Side-chain replacements in a minibinder for a Gemella cupin

A loop tyrosine, offering both an aromatic face and a hydroxyl group, marks the site considered here on a cupin domain-containing protein from Gemella. The binder is a helical miniprotein of 64 residues.

Target sequence: MKKVKLDKNALLGGIILENDKYQVVHMNLKVGNQTDSYSNDKNILLLNISGKITVSFEEEVETVNEFELLEIPAGVEHVITCLQDAQIFVVKL

Starting binder: GESPRQRRARHGRERAAKLNGLKALLDEYKAAGESEEIVADAQEKLDNAHQKPLQELMKDIYLD

This is the structural model for those sequences.
């Protein structure tokens, strides 16, 4: 059993847990931040704790609001864009 | 040598140090009562600096 205390005031965040089974990432995003297009051979669970982001894939856009979770299947290329300063968790498994 | 996990941890420290340095400078200017122009410039530099470390973190997560 492992508990990790997050620094909610971290300016960016980072990888908070990592082992052979999963990786957990915490990110602070600022309005206007946008990732490059990425995919992963693992499934991704993206949890938005606060703020607002979009996840673009193919020609579709999903808005992920506070307290919403998006599953991104393995192999799906996506771009994350921040619309309102946000804190998200990305779980790769 | 440095393992991939150690490299990702070092990258995380380097990214945090860069952003924390800019934040510390902004906070110092505010505490010193510097002009609105100086404070706004420092804030803009911190805001503009965030995108590159984010892209590097994404590479560590997705490509490493």
């Amino acid at each position: 059993m492992k508990k990790v205390k997050l620094d909610k005031n971290a300016l960016l965040g980072g990888i908070i847990l990592e082992n052979d089974k999963y990786q957990v990432v915490h990110m602070n995003l600022k309005v206007g931040n946008q990732t490059d297009s990425y995919s992963n051979d693992k499934n991704i669970l993206l949890l938005n704790i606060s703020g607002k982001i979009t996840v673009s894939f193919e020609e579709e856009v999903e808005t992920v609001n506070e307290f919403e979770l998006l599953e991104i299947p393995a192999g799906v290329e996506h771009v994350i864009t921040c619309l309102q300063d946000a804190q998200i968790f990305v779980v790769k498994l | 040598g440095e393992s991939p996990r150690q490299r990702r941890a070092r990258h995380g420290r380097e990214r945090a140090a860069k952003l924390n340095g800019l934040k510390a400078l902004l906070d110092e200017y505010k505490a010193a009562g510097e002009s609105e122009e100086i404070v706004a410039d420092a804030q803009e530099k911190l805001d503009n600096a965030h995108q590159k470390p984010l892209q590097e973190l994404m590479k560590d997560i997705y490509l490493d």

All structures are computed, and each change in binding expresses how a structure predictor rates that variant's interface, with nothing measured.

At the start, the binder's first helix runs past target L11, L12, I15 and E18. Its second helix crosses target V25, M27 and L29 and follows the loop that carries the tyrosine, Y38. Each round makes replacements in the template, the best binder so far, and is judged against it.

Round 1. G12Q+H50F gives a predicted gain. Glutamine, unlike the glycine, rests against target G14 and hydrogen-bonds to the I15 backbone. Phenylalanine gives up histidine's hydrogen bonds to target L11, N28 and N33, and packs against L11 and K30. Either the new polar anchor or the nonpolar packing could be responsible, and both replacements enter the template.

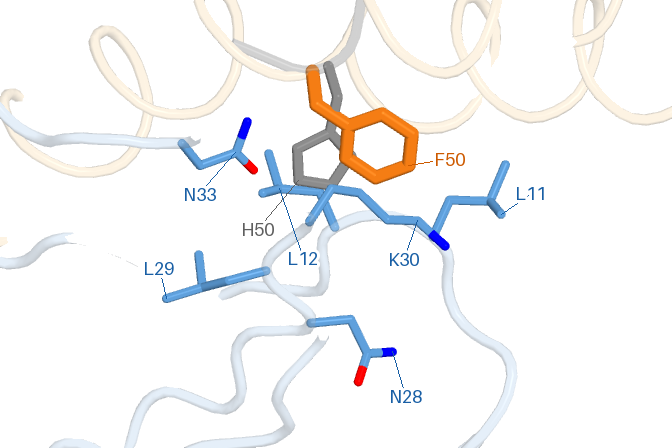
H50F beside target L11, N28, K30 and N33, with the old side chain gray, the new one orange and target residues blue. Each close-up shows one of several predicted models, with close polar atoms joined by dashes; the text counts only contacts that most of the models share.

Round 2. Q12V+L19F brings a large predicted loss, and the binder cannot be placed reliably. Valine has no side-chain group to hydrogen-bond with the target I15 backbone, while phenylalanine may be too bulky where leucine meets target L11.

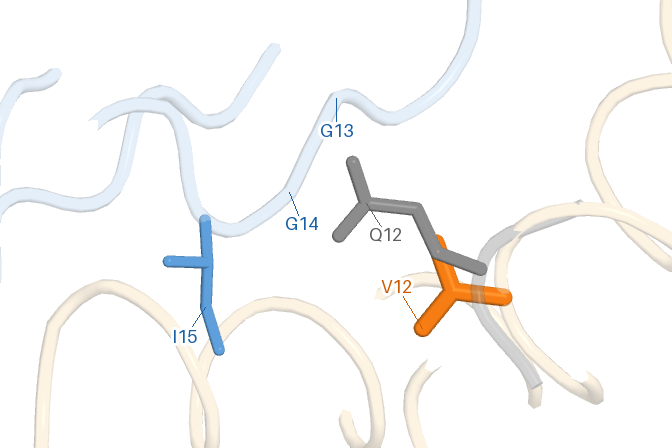
Q12V near target G13, G14 and I15, with the variant laid onto the earlier design's pose.

Round 3. Q51D+L54K+L57K is computed to be strongly unfavorable, with no dependable binding arrangement. The template's two leucines together cover target L12, M27 and L29. Lysines would probably bury charge against this nonpolar patch, although the aspartate may also contribute.

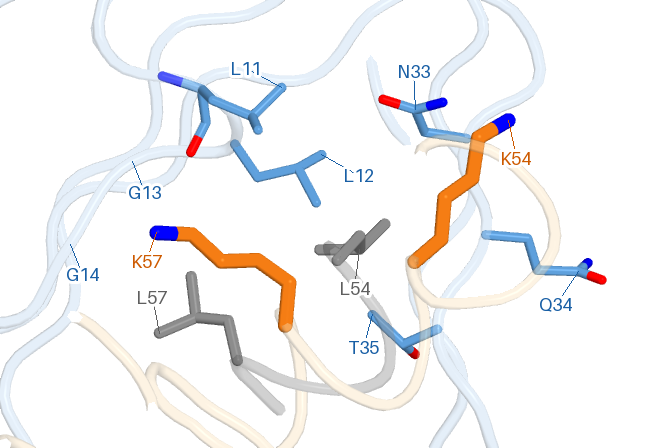
L54K and L57K near target L12, G14, N33 and T35.

Round 4. For N20K+Q51H+L54F, the predicted effect is strongly negative. In the template, N20 only grazes target L11, Q51 hydrogen-bonds to the target Q34 backbone, and L54 sits among target L12, L29, N33 and T35. A ring might crowd that space, but the variant's placement is too uncertain to tell.

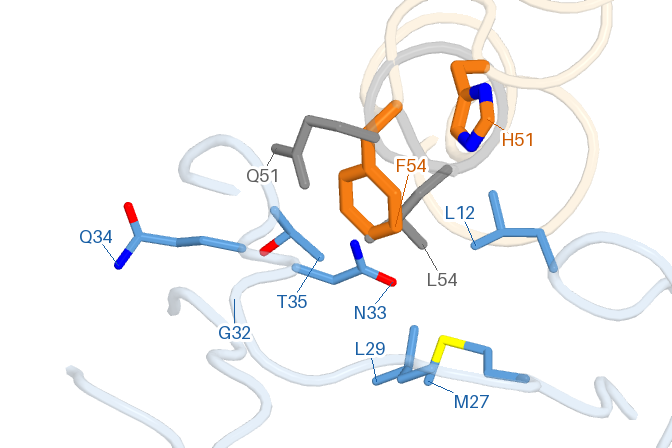
L54F and Q51H near target L12, L29, N33 and Q34.

Round 5. R5E+F50H+Q55N produces a large predicted loss and no trustworthy complex. Asparagine may be too short to keep glutamine's hydrogen bonds to the target backbone at Q34 and D36. Glutamate would also bring a like charge near target E18, and histidine reverses part of round 1.

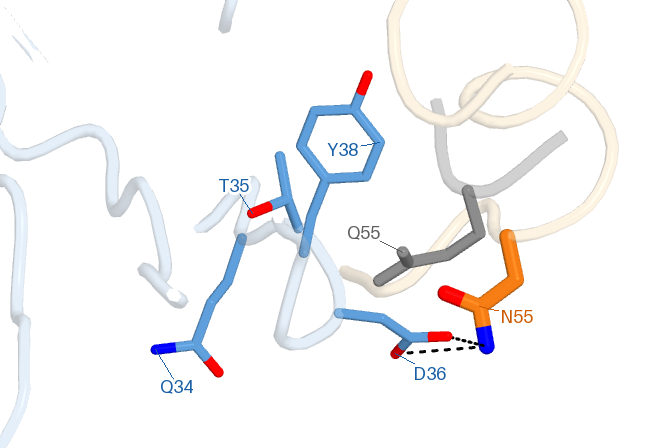
Q55N beside target Q34, T35 and D36.

Round 6. E14R+P53L yields a large predicted gain and becomes the template. Direct contacts do not explain it: position 14 has no steady partner, and position 53 only brushes target L12, before and after. Removing a proline may steady the second helix, though that replacement is not tested alone. Elsewhere, binder L19 gains contact with target L12, and binder F50 and Q51 with target N33.

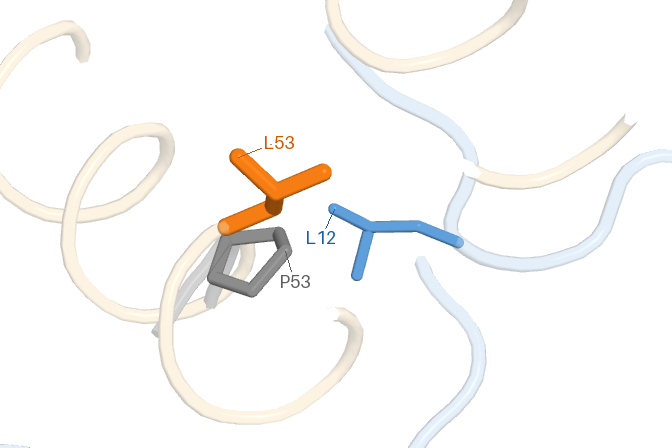
P53L beside target L12.

Round 7. R8Y+K23Y+Y62F is computed to be highly unfavorable. Position 8 trades its salt bridge with target E18 for packing around G13, G14 and I16, and position 23 loosens from target L11. Phenylalanine 62 still meets target Y38, I44 and H78, but loses S39, N40 and the hydrogen bond to H78. The missing polar interactions plausibly share the cost.

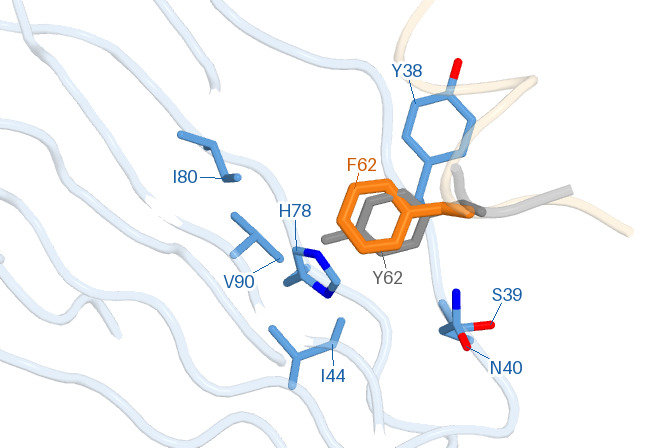
Y62F among target Y38, S39, N40, I44 and H78.

Round 8. With L19F+K59L+L63F, the predicted loss is large, and the binder finds no convincing position. Template L19 lies against target L11 and L12, while binder K59 and L63 both touch target Y38. L19F also appears in round 2, which hints at poor tolerance for a ring without proving it.

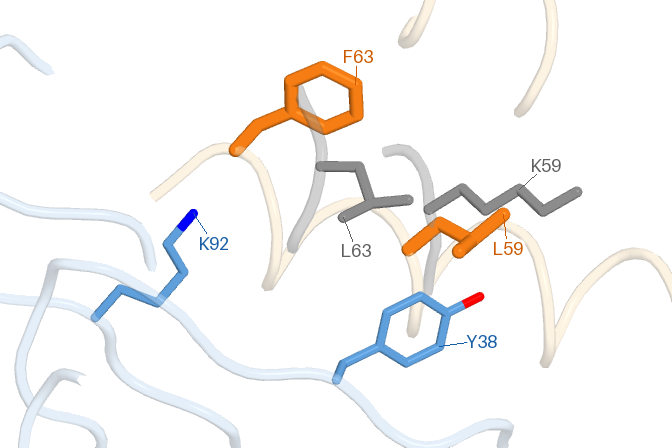
K59L and L63F near target Y38 and K92, with the variant superimposed on the earlier design's pose.

Round 9. Q12R+F50V+L54F has a strongly negative predicted effect, leaving the new contacts unresolved. Valine is probably too small to span target L11, L12, K30 and N33 as phenylalanine does. Arginine may not reproduce glutamine's backbone hydrogen bond, and position 54 again gains bulk.

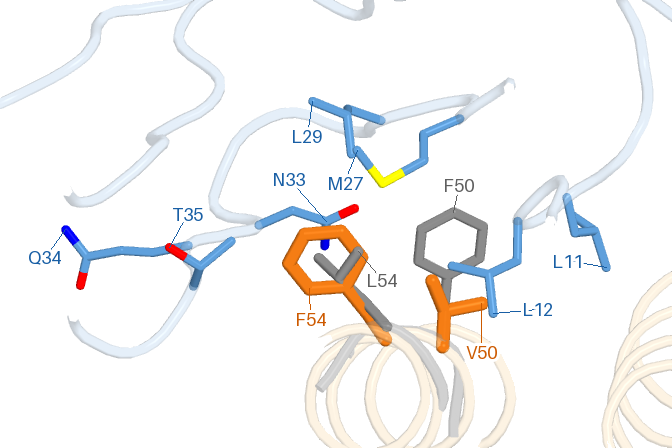
L54F and F50V near target L11, L12, L29 and N33.

Round 10. N20L+Q51S gives a predicted loss. Leucine packs against target L11, which asparagine only skims, but the short serine forfeits glutamine's hydrogen bonds to target N33 and Q34. Binder Q55 and I61 also shed contacts. These changes alone do not establish the cause.

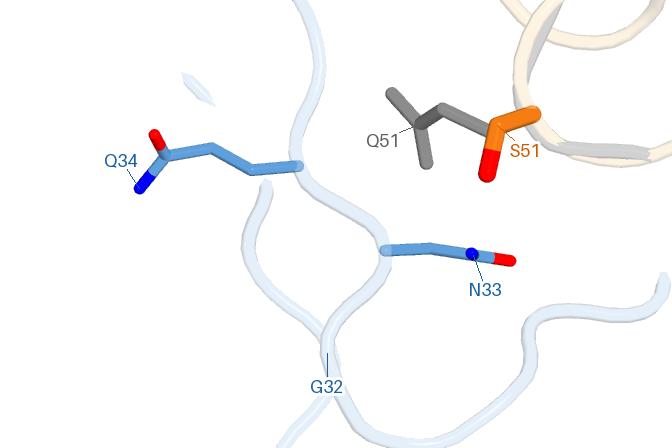
Q51S beside target G32, N33 and Q34.

Round 11. R5A+H11R+Q51E is computed to be favorable, and all three replacements join the template. Alanine gives up most of arginine's contact with target E18 but removes a positive charge near target K2, possibly easing repulsion. Position 11 has no steady contact either way. Glutamate loses the same hydrogen bonds as serine in round 10, so those bonds appear dispensable.

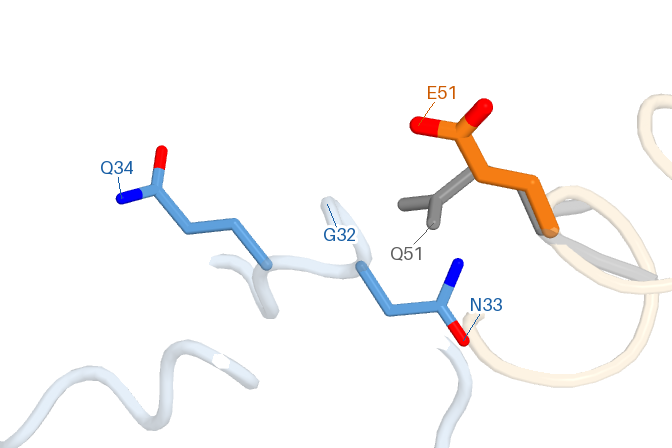
Q51E beside target G32, N33 and Q34.

Round 12. R15Y+L57F leads to a large predicted loss. Tyrosine loses arginine's slight contact with target L12. Phenylalanine keeps leucine's partners, target L12, G14 and M27, and adds V25, yet binder Q12 lets go of target G14 and I15. The larger ring may displace that neighboring anchor.

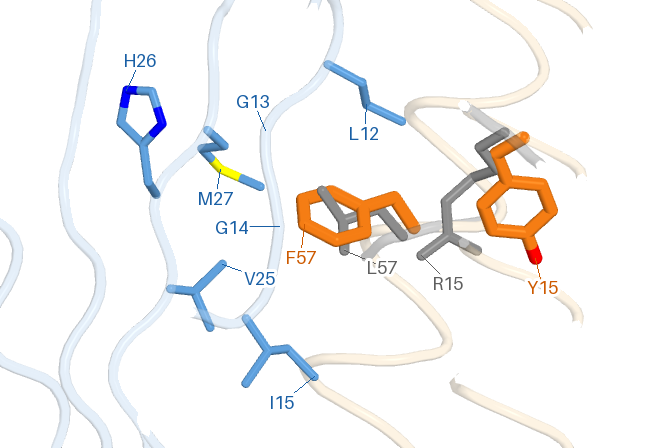
L57F and R15Y near target L12, G14, V25 and M27.

Round 13. The predicted effect of F50Y+L63M is strongly negative. Methionine touches target Y38 as leucine does. Tyrosine reaches target L11 and hydrogen-bonds to N33 and the N28 backbone, but leaves L29 and K30. The new bonds may not repay the lost packing and the cost of stripping water from a hydroxyl.

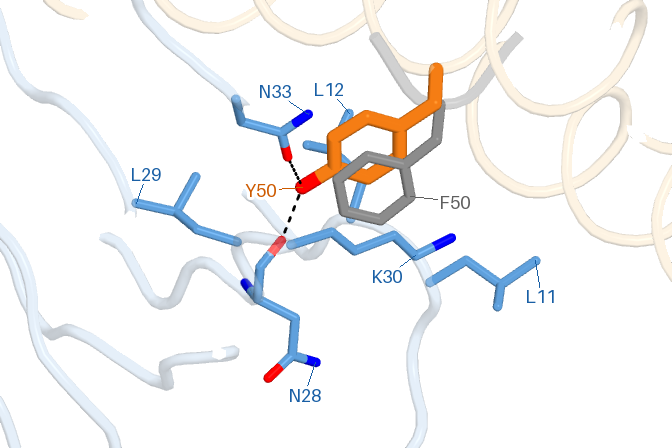
F50Y among target L11, N28, L29, K30 and N33.

Round 14. L19Y+Y62Q is computed to be very unfavorable, and no credible docking emerges. Glutamine lacks the ring that fits among target Y38, I44 and H78, a likely cost. Position 19 again carries an aromatic group where leucine meets target L11 and L12.

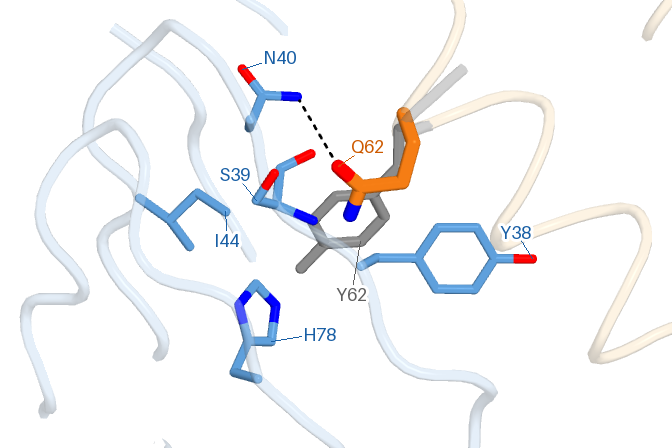
Y62Q among target Y38, N40, I44 and H78.

Round 15. R8E+M58Q brings a large predicted loss, with the binder's position left uncertain. Glutamate would oppose target E18 where arginine forms a salt bridge. Glutamine would put a polar amide where methionine lies across target M27, T35 and Y38. Either change could be damaging.

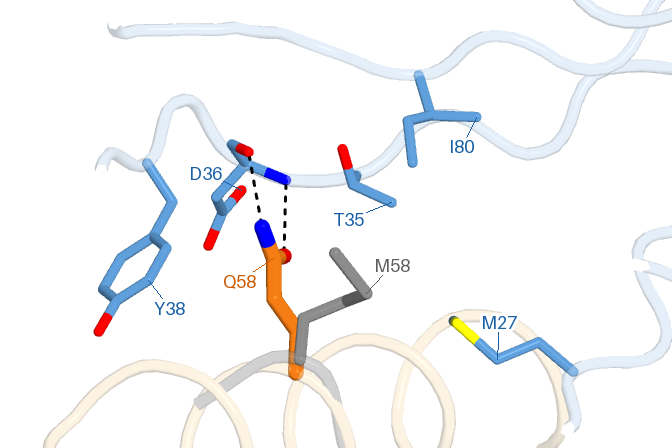
M58Q near target M27, T35 and Y38.

Round 16. For F50H+E51R+Y62R, the predicted effect is sharply negative. Histidine regains backbone hydrogen bonds but loses packing against target L29 and N33, and arginine 51 has no steady partner. Arginine 62 keeps target Y38 and forms a salt bridge with D36, while abandoning S39, N40, I44 and H78. The new polar contacts seem a poor exchange for the fitted rings.

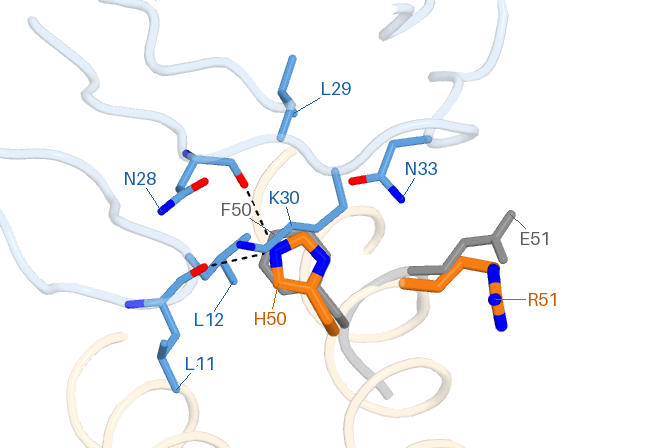
F50H and E51R near target L11, N28, L29 and N33.

Round 17. L54F+I61D results in a large predicted loss. Phenylalanine keeps leucine's partners, target L12, L29 and N33. Aspartate turns to target I15, hydrogen-bonding to its backbone, and loses isoleucine's packing against V25 and main-chain bond to K92. Charge at this nonpolar spot is a plausible cause, although every variant carrying L54F also fares badly.

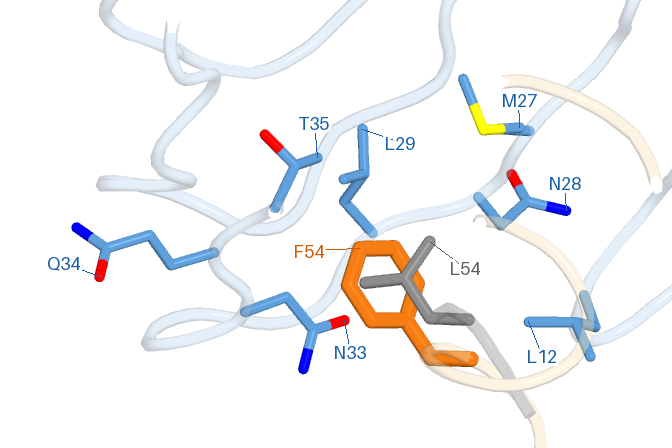
L54F among target L12, L29 and N33.

The best design is the template from round 11, which carries R5A+H11R+G12Q+E14R+H50F+Q51E+P53L. It shows a large predicted gain over the start, and its interface is modelled with confidence.

Final binder: GESPAQRRARRQRRRAAKLNGLKALLDEYKAAGESEEIVADAQEKLDNAFEKLLQELMKDIYLD

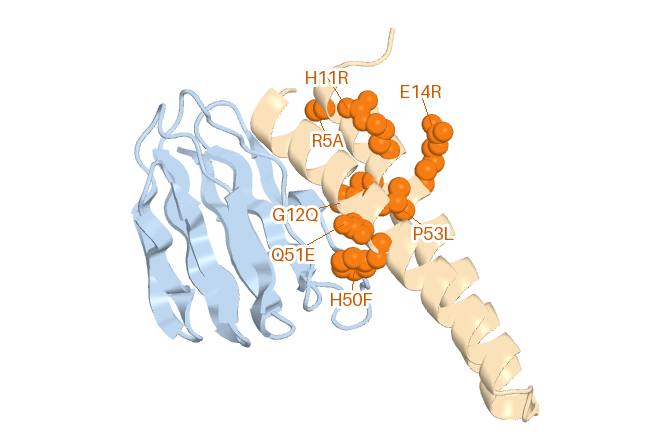
The final complex, with the target pale blue, the binder pale orange and side chains that differ from the start as orange spheres.

The predictions favor a binder whose second helix presents a closely fitted nonpolar face. Binder F50, L54, L57, M58 and I61 cover target L12, V25, M27 and L29. Binder Y62 supplies both a ring and a hydrogen bond to target H78, while binder K59 and L63 lean on target Y38. Glutamines at 12 and 55 reach the target backbone, R8 pairs with target E18, and L19 meets target L11 and L12.

Because the replacements come in groups, preferences at single positions remain inferences. With that caution, the predictions favor a second helix without proline at 53 and no positive charge at 5. They disfavor charged or polar groups on the nonpolar face, aromatic rings in place of the leucines at 19, 54 and 57, and the substitutes tried for binder R8, Q12, F50 and Y62.